# Fitting a helical minibinder to a copper-binding protein

How does a small helical protein grip a surface of loops and strands, where oily side chains sit beside charged ones? It must cover the nonpolar parts while leaving polar groups in contact with water or a suitable partner. Here the target is a plastocyanin/azurin family copper-binding protein from Aliamphritea, and the binder has 75 residues.

Target sequence: MKISLMLVVVMGLAGVNSFAQEYEIGQKNKEFTVKELTVRVGDKMTFTNQDPFFHNIYSLSESQSFDLGSYPKGNQRSVVAEKPGTLTVECAIHPNMQMTIHVEE

Starting binder: QNNFNYSMEMLRDIFETLREMYKDDPRMGRAVEEAARRFEGMSDPREARRLAALLIRVLIELRRIEREEEEEEAQ

Predicted complex (target, then binder):
């Protein structure tokens, strides 16, 4: 009885174990191939330029701000979700290119 | 060679965006066209790359200012 209660408490405290996921988002025709995405803290988002011209990736979001520079067709840039919240990700070169990433714990 | 074409293509896209942004502002529109003319005379890929990086930072800062104005209007 005491062993069973302690095992239940330990399993409850261990929580749900999950591996980090990787998401690939394309940039094509001056748009993101995914406009809205939900991820968890620790997940990796990889942006691939599928256009014959340059793209940039940046975010001014309070939870996590970044600028991953500019890159040509076939190149990639990646960022790891560090904090819960909403990331608005944009291309600085093409002002109508925007997507939303919801980051959960 | 490839770095020069790379940087020039990026700059052309940036200047296209700036032209659209300021199409109804004669003073800024003239400044954008003057900058674009000097860009077309560029032959040094390091200079073109530096200009592209600078203009990207300007575009991001302009977006930051726009967001701050939108937030103030929403209060």
């Amino acid at each position: 009885m005491k062993i069973s209660l302690m095992l239940v408490v330990v399993m409850g405290l261990a929580g749900v174990n999950s591996f980090a996921q990787e998401y690939e988002i394309g940039q094509k025709n001056k748009e993101f191939t995914v406009k809205e995405l939900t991820v968890r803290v620790g997940d990796k988002m990889t942006f691939t330029n599928q256009d014959p011209f340059f793209h940039n990736i940046y975010s001014l979001s309070e939870s996590q701000s970044f600028d991953l520079g500019s890159y040509p067709k076939g190149n990639q840039r990646s960022v790891v979700a560090e904090k819960p919240g909403t990331l608005t990700v944009e291309c600085a070169i093409h002002p109508n290119m925007q997507m939303t990433i919801h980051v959960e714990e | 060679q490839n770095n020069f074409n790379y940087s020039m293509e990026m700059l052309r896209d940036i200047f296209e965006t700036l032209r659209e942004m300021y199409k109804d502002d004669p003073r800024m529109g003239r400044a954008v066209e003057e900058a674009a003319r000097r860009f077309e005379g560029m032959s040094d890929p390091r200079e073109a790359r530096r200009l592209a990086a600078l203009l990207i930072r300007v575009l991001i800062e302009l977006r930051r200012i726009e967001r701050e104005e939108e937030e103030e209007e929403a209060q």

Every structure here is a computed model, and every binding outcome is a prediction rather than a measurement.

At the start, the binder's helix 1 lies against the target's Phe54, Ile93 and Pro95. Helix 3 covers target Tyr58, Leu60 and Ala92, and forms salt bridges with Glu90. Each round makes substitutions in the binder and compares the result with the best design so far.

## Round 1: Asp13→Thr/Arg64→Ile

Problem: What happens when Asp13→Thr/Arg64→Ile removes a charge from each of helices 1 and 3?

Solution: Computed binding goes down. Asp13 only grazes target Phe53, Ile93 and His94, while Arg64 rests on target Leu60. Neither replacement keeps a steady contact, and the binder sits differently, so the loss cannot be assigned to either substitution. The starting design stays.

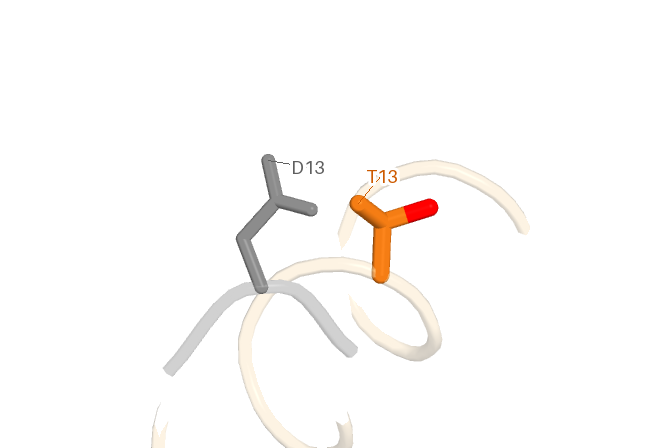
Asp13→Thr, with the old binder overlaid on the new pose and no target residue near enough to draw; close-ups show old side chains in gray, new ones in orange and target residues in blue. Each close-up shows one of several predicted models, with close polar atoms joined by dashes; the discussion ignores those that don't recur across predictions.

## Round 2: Met10→Ala/Arg67→Lys

Problem: How does the binder fare with the shorter side chains of Met10→Ala/Arg67→Lys?

Solution: Predicted affinity is about the same. In helix 1, Ala10 keeps methionine's contact with target Phe54 but loses Ile93. In helix 3, Lys67 merely brushes target Leu60 and Glu90, giving up arginine's salt bridge and its contact with Thr88. Binder Ile56 gains target Asn56, which may compensate. The pair is not kept.

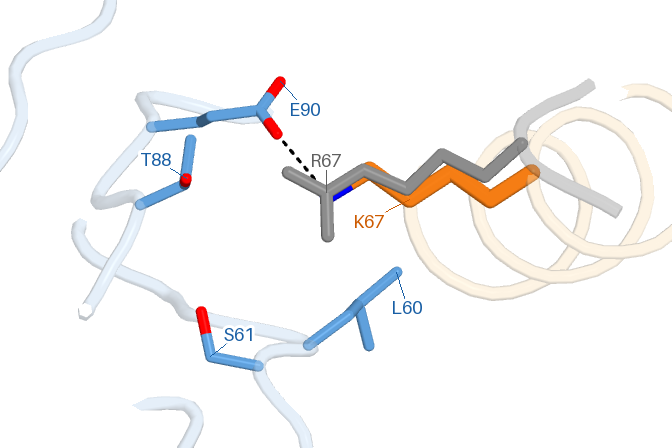
Arg67→Lys beside target Leu60, Ser61, Thr88 and Glu90.

## Round 3: Ile60→Met

Problem: What does Ile60→Met, a longer and more flexible side chain, do in helix 3?

Solution: The variant comes out behind in the prediction. Met60 still meets target Tyr58 and Ala92 and also reaches Asp67, but binder Arg63 loses target Leu60. Branched isoleucine may simply fit this space better, and it stays.

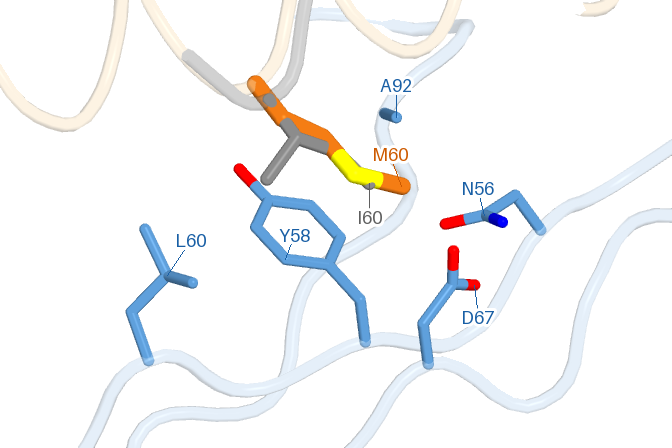
Ile60→Met among target Asn56, Tyr58, Leu60, Asp67 and Ala92.

## Round 4: Arg63→Tyr/Arg64→Val

Problem: How does helix 3 respond to Arg63→Tyr/Arg64→Val?

Solution: Predicted affinity decreases sharply. Both arginines lie against target Leu60, and Arg63 pairs with Glu90. Neither replacement can supply a positive charge, a plausible cost, but the variant has no reliable pose to inspect. Both arginines remain.

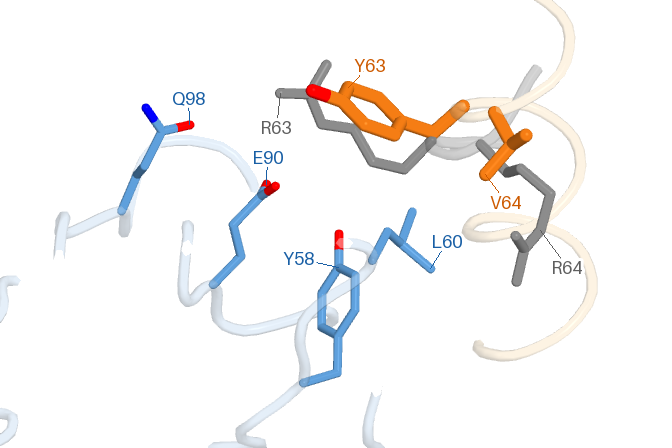
Arg63→Tyr/Arg64→Val overlaid on the earlier pose, near target Tyr58, Leu60 and Glu90.

## Round 5: Phe39→Leu

Problem: Does Phe39→Leu, in helix 2, make a difference?

Solution: Computed binding hardly moves. Neither side chain touches the target steadily. Binder Met10 loses target Ile93 and Arg63 loses target Leu60, at no evident cost. Phe39 is retained.

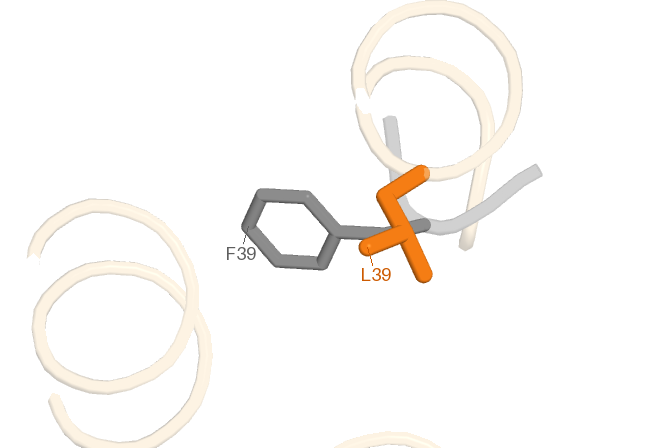
Phe39→Leu, with no target residue near enough to draw.

## Round 6: Met10→Leu

Problem: What comes of adding a branch in helix 1 with Met10→Leu?

Solution: Computed binding goes up. Leu10 keeps target Phe54 and trades Ile93 for Ser70. Binder Asp13 gains a hydrogen bond to the Phe54 backbone, although Arg63 loses target Leu60. Leucine may seat the helix in a way that allows this bond. This becomes the best design so far.

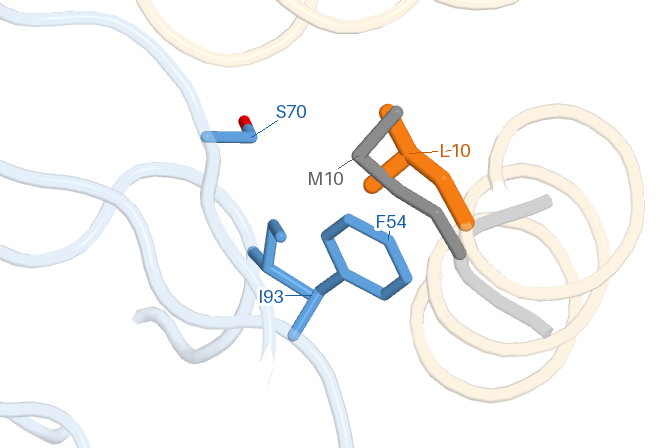
Met10→Leu beside target Phe54, Ser70 and Ile93.

## Round 7: Glu9→Arg/Arg63→Phe

Problem: What follows when Glu9→Arg/Arg63→Phe reverses one charge and removes another?

Solution: The variant is expected to be a much weaker binder, and its placement is uncertain. Before the change, Glu9 rests on target Phe54 and Arg63 forms a salt bridge with Glu90. Phenylalanine cannot replace that bridge, though Arg9 may also contribute to the loss. Neither is adopted.

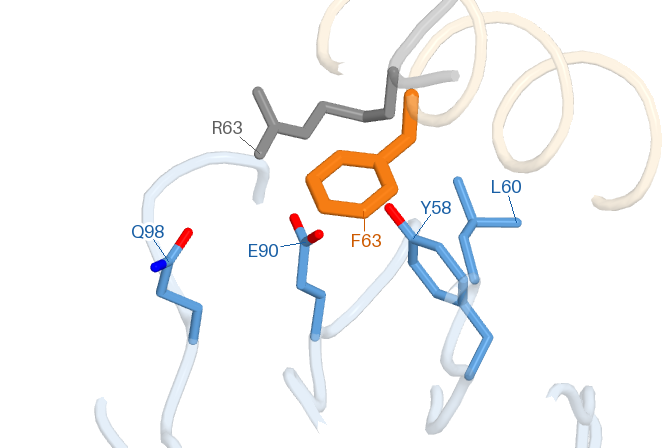
Arg63→Phe overlaid on the earlier pose, near target Tyr58, Leu60 and Glu90.

## Round 8: Arg49→Lys

Problem: Does the kind of positive charge matter in Arg49→Lys?

Solution: The prediction is essentially unchanged. The charge in helix 3 is preserved, and neither residue holds a steady target contact in these models. Arg49 stays.

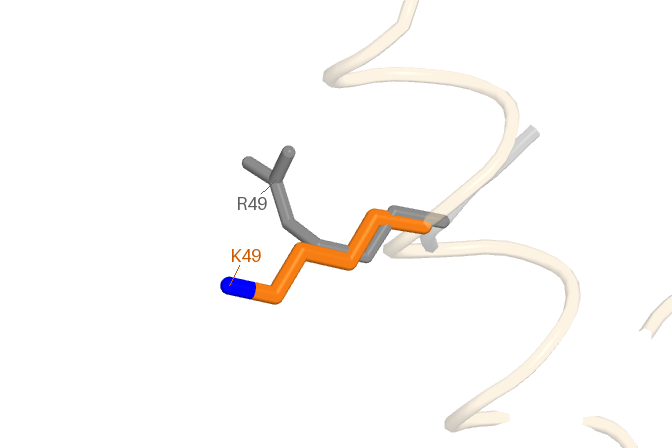
Arg49→Lys, with no target residue close enough to show.

## Round 9: Ile60→Val

Problem: What is the effect of trimming one carbon with Ile60→Val?

Solution: Predicted affinity decreases. Val60 keeps target Tyr58 but exchanges Ala92 for Leu60. With methionine also behind, this spot seems to favor isoleucine's combination of reach and branching, so Ile60 remains.

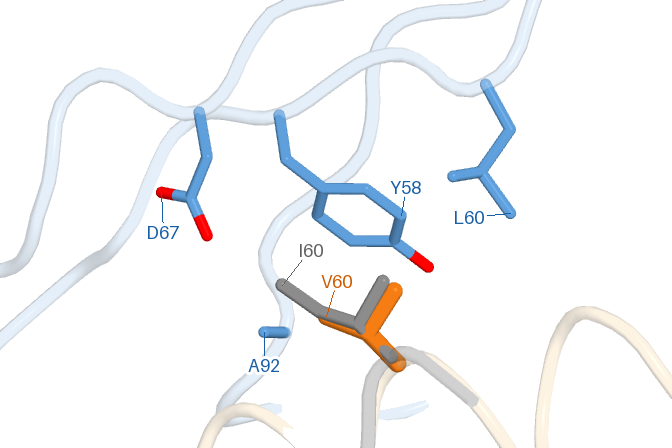
Ile60→Val among target Tyr58, Leu60, Asp67 and Ala92.

## Round 10: Leu10→Phe/Ile14→Trp

Problem: How does helix 1 take the aromatic rings of Leu10→Phe/Ile14→Trp?

Solution: Computed binding goes down steeply. Phe10 keeps target Phe54 but loses Ser70, and Trp14 meets Phe54 where isoleucine only grazed Ile93. The binder shifts, bringing its Leu18, Met21 and Tyr22 onto target Ile93, His94 and Ala92, respectively.

Meanwhile, binder Asp13 and Thr17 lose their hydrogen bonds to the target backbone, and Thr17 leaves Pro95. The rings together may be too bulky for the earlier fit, and they are dropped.

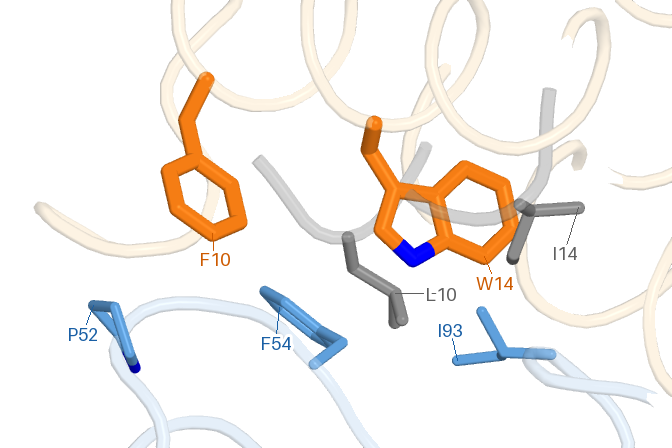
Leu10→Phe/Ile14→Trp near target Pro52, Phe54 and Ile93, with the old binder overlaid on the new pose.

## Round 11: Leu59→Trp/Arg63→His

Problem: What does Leu59→Trp/Arg63→His do on neighboring turns of helix 3?

Solution: This pair comes out far behind in the prediction, with no dependable pose. Leu59 lightly touches target Ala92 and Ile93, where tryptophan might crowd the interface. Histidine, shorter and usually neutral, is unlikely to reproduce Arg63's bridge to Glu90. Either could matter, and neither is kept.

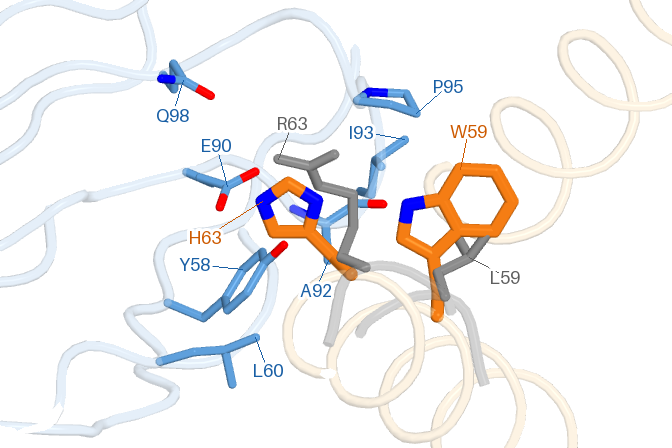
Leu59→Trp/Arg63→His overlaid on the earlier pose, near target Leu60, Glu90, Ala92 and Ile93.

## Round 12: Tyr6→Leu/Ser7→Ile

Problem: How do the aliphatic side chains of Tyr6→Leu/Ser7→Ile fare early in helix 1?

Solution: Predicted affinity increases. Leu6 takes over tyrosine's contact with target Phe54, and Ile7 brushes the ring where serine had no steady contact. Together they may give it a better nonpolar cover.

Elsewhere, binder Leu59 settles on target Ala92 and Ile60 reaches Asp67. Binder Leu10 loses Ser70, Ile56 loses Ala92, and Asp13 loses its backbone hydrogen bond. Both substitutions are carried forward.

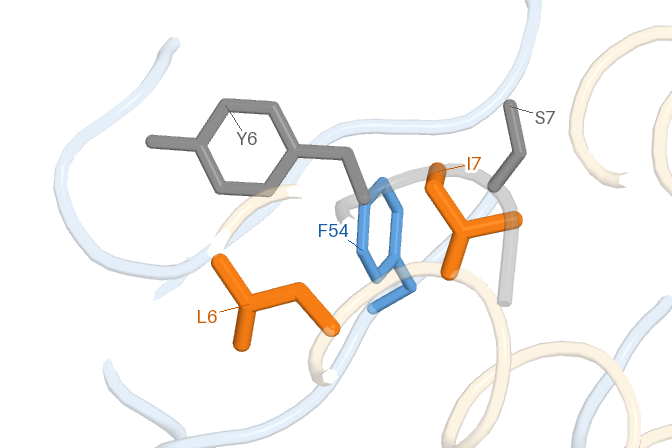
Tyr6→Leu/Ser7→Ile beside target Phe54.

## Round 13: Ile56→Val/Ile60→Arg

Problem: What happens when Ile56→Val/Ile60→Arg shortens one side chain and charges another?

Solution: Computed binding drops a long way, and the binder cannot be placed reliably. Ile56 covers target Ile93, while Ile60 meets Tyr58, Asp67 and Ala92. Despite the nearby aspartate, arginine probably suits this partly oily spot poorly, and valine may cover Ile93 less well. Both isoleucines stay.

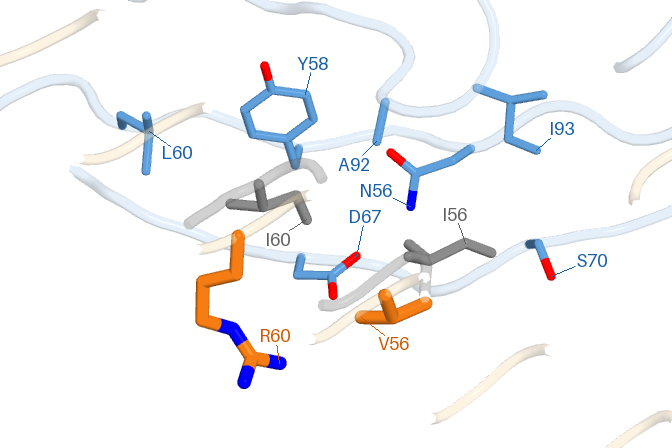
Ile56→Val/Ile60→Arg overlaid on the earlier pose, near target Tyr58, Asp67, Ala92 and Ile93.

## Round 14: Arg57→Tyr/Leu59→Arg

Problem: What results from moving a charge along helix 3 with Arg57→Tyr/Leu59→Arg?

Solution: A much weaker binder is expected. Tyr57 loses arginine's faint contact with target Asp67, while Arg59 touches Ala92 just as leucine does. The contacts alone do not explain so large a drop, though placing a charge against nonpolar Ala92 may be costly. The pair is set aside.

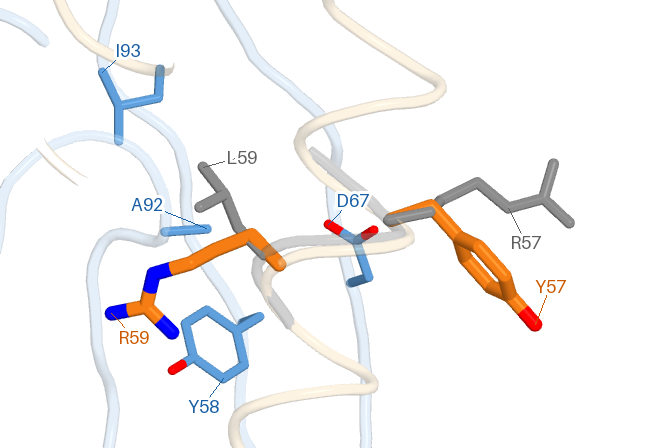
Arg57→Tyr/Leu59→Arg near target Tyr58, Asp67, Ala92 and Ile93.

## Round 15: Leu10→Met/Ala53→Asp

Problem: How does Leu10→Met/Ala53→Asp, restoring methionine in helix 1 and adding an acid in helix 3, compare?

Solution: It comes out ahead in the prediction. Met10 touches target Phe54 and Ile93, as leucine does in this background. Asp53 grazes Ser70, where alanine had no steady contact. Binder Glu9 gains target Phe53, and Asp13 now rests against His94 and hydrogen-bonds to it.

These new contacts may explain the gain, but neither substitution can take sole credit, especially as leucine beat methionine earlier. Both are kept.

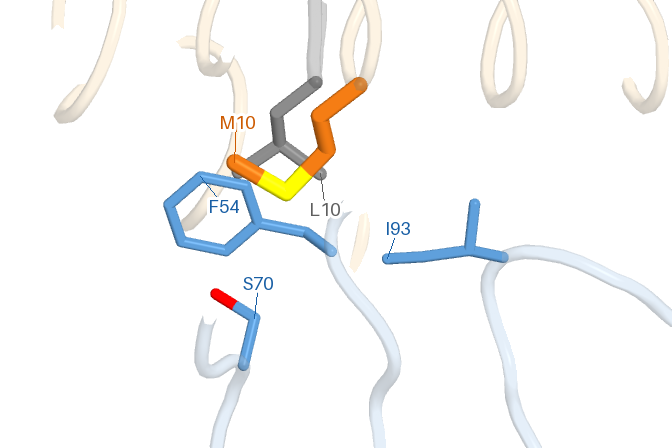
Leu10→Met beside target Phe54, Ser70 and Ile93.

## Round 16: Glu9→Tyr

Problem: What does exchanging an acid for a ring, Glu9→Tyr, do in helix 1?

Solution: Predicted affinity stays roughly level. Both side chains lie against target Phe53, so the ring appears to add little. Glu9 remains.

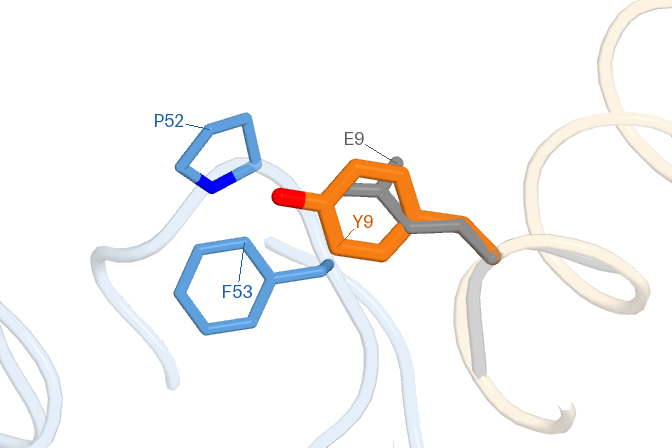
Glu9→Tyr beside target Pro52 and Phe53.

## The resulting design

The best design overall comes from round 15 and carries Tyr6→Leu/Ser7→Ile/Ala53→Asp, with position 10 back at methionine. It is expected to be a much stronger binder than the start, and its interface is modelled with confidence.

Final binder: QNNFNLIMEMLRDIFETLREMYKDDPRMGRAVEEAARRFEGMSDPREARRLADLLIRVLIELRRIEREEEEEEAQ

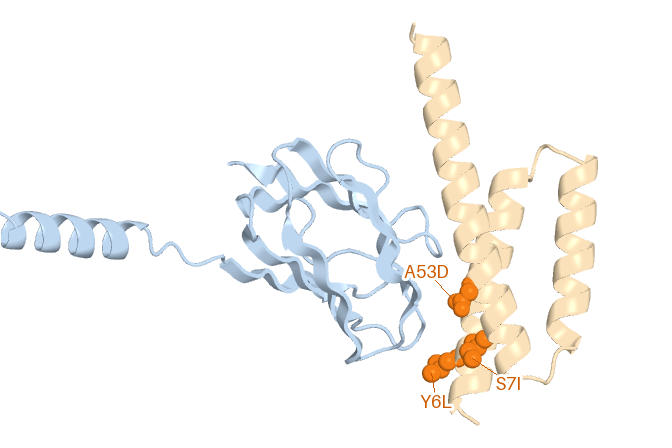
The final complex, with the target in pale blue, the binder in pale orange and side chains that differ from the start as orange spheres.

## What this target wants

On helix 1, the predictions favor aliphatic cover for target Phe54, supplied by Leu6, Ile7 and methionine or leucine at position 10. Binder Met10 and Ile14 also cover target Ile93. Polar partners complete this side: Asp13 hydrogen-bonds to target His94, and Thr17 to the Ile93 backbone. Position 9 accepts either glutamate or tyrosine.

On helix 3, the favored arrangement puts Ile56, Leu59 and especially Ile60 over target Ile93, Ala92 and Tyr58. Binder Arg63 pairs with Glu90 and joins Arg64 and Arg67 against target Leu60. In the final model, binder Arg49 also hydrogen-bonds to Ser70, although its earlier replacement by lysine made little difference.

The predictions disfavor methionine or valine at binder position 60. They also warn against large rings at 10 and 14 together, arginine at 59 or 60, and a ring in place of Arg63, though each of these warnings rests on paired substitutions.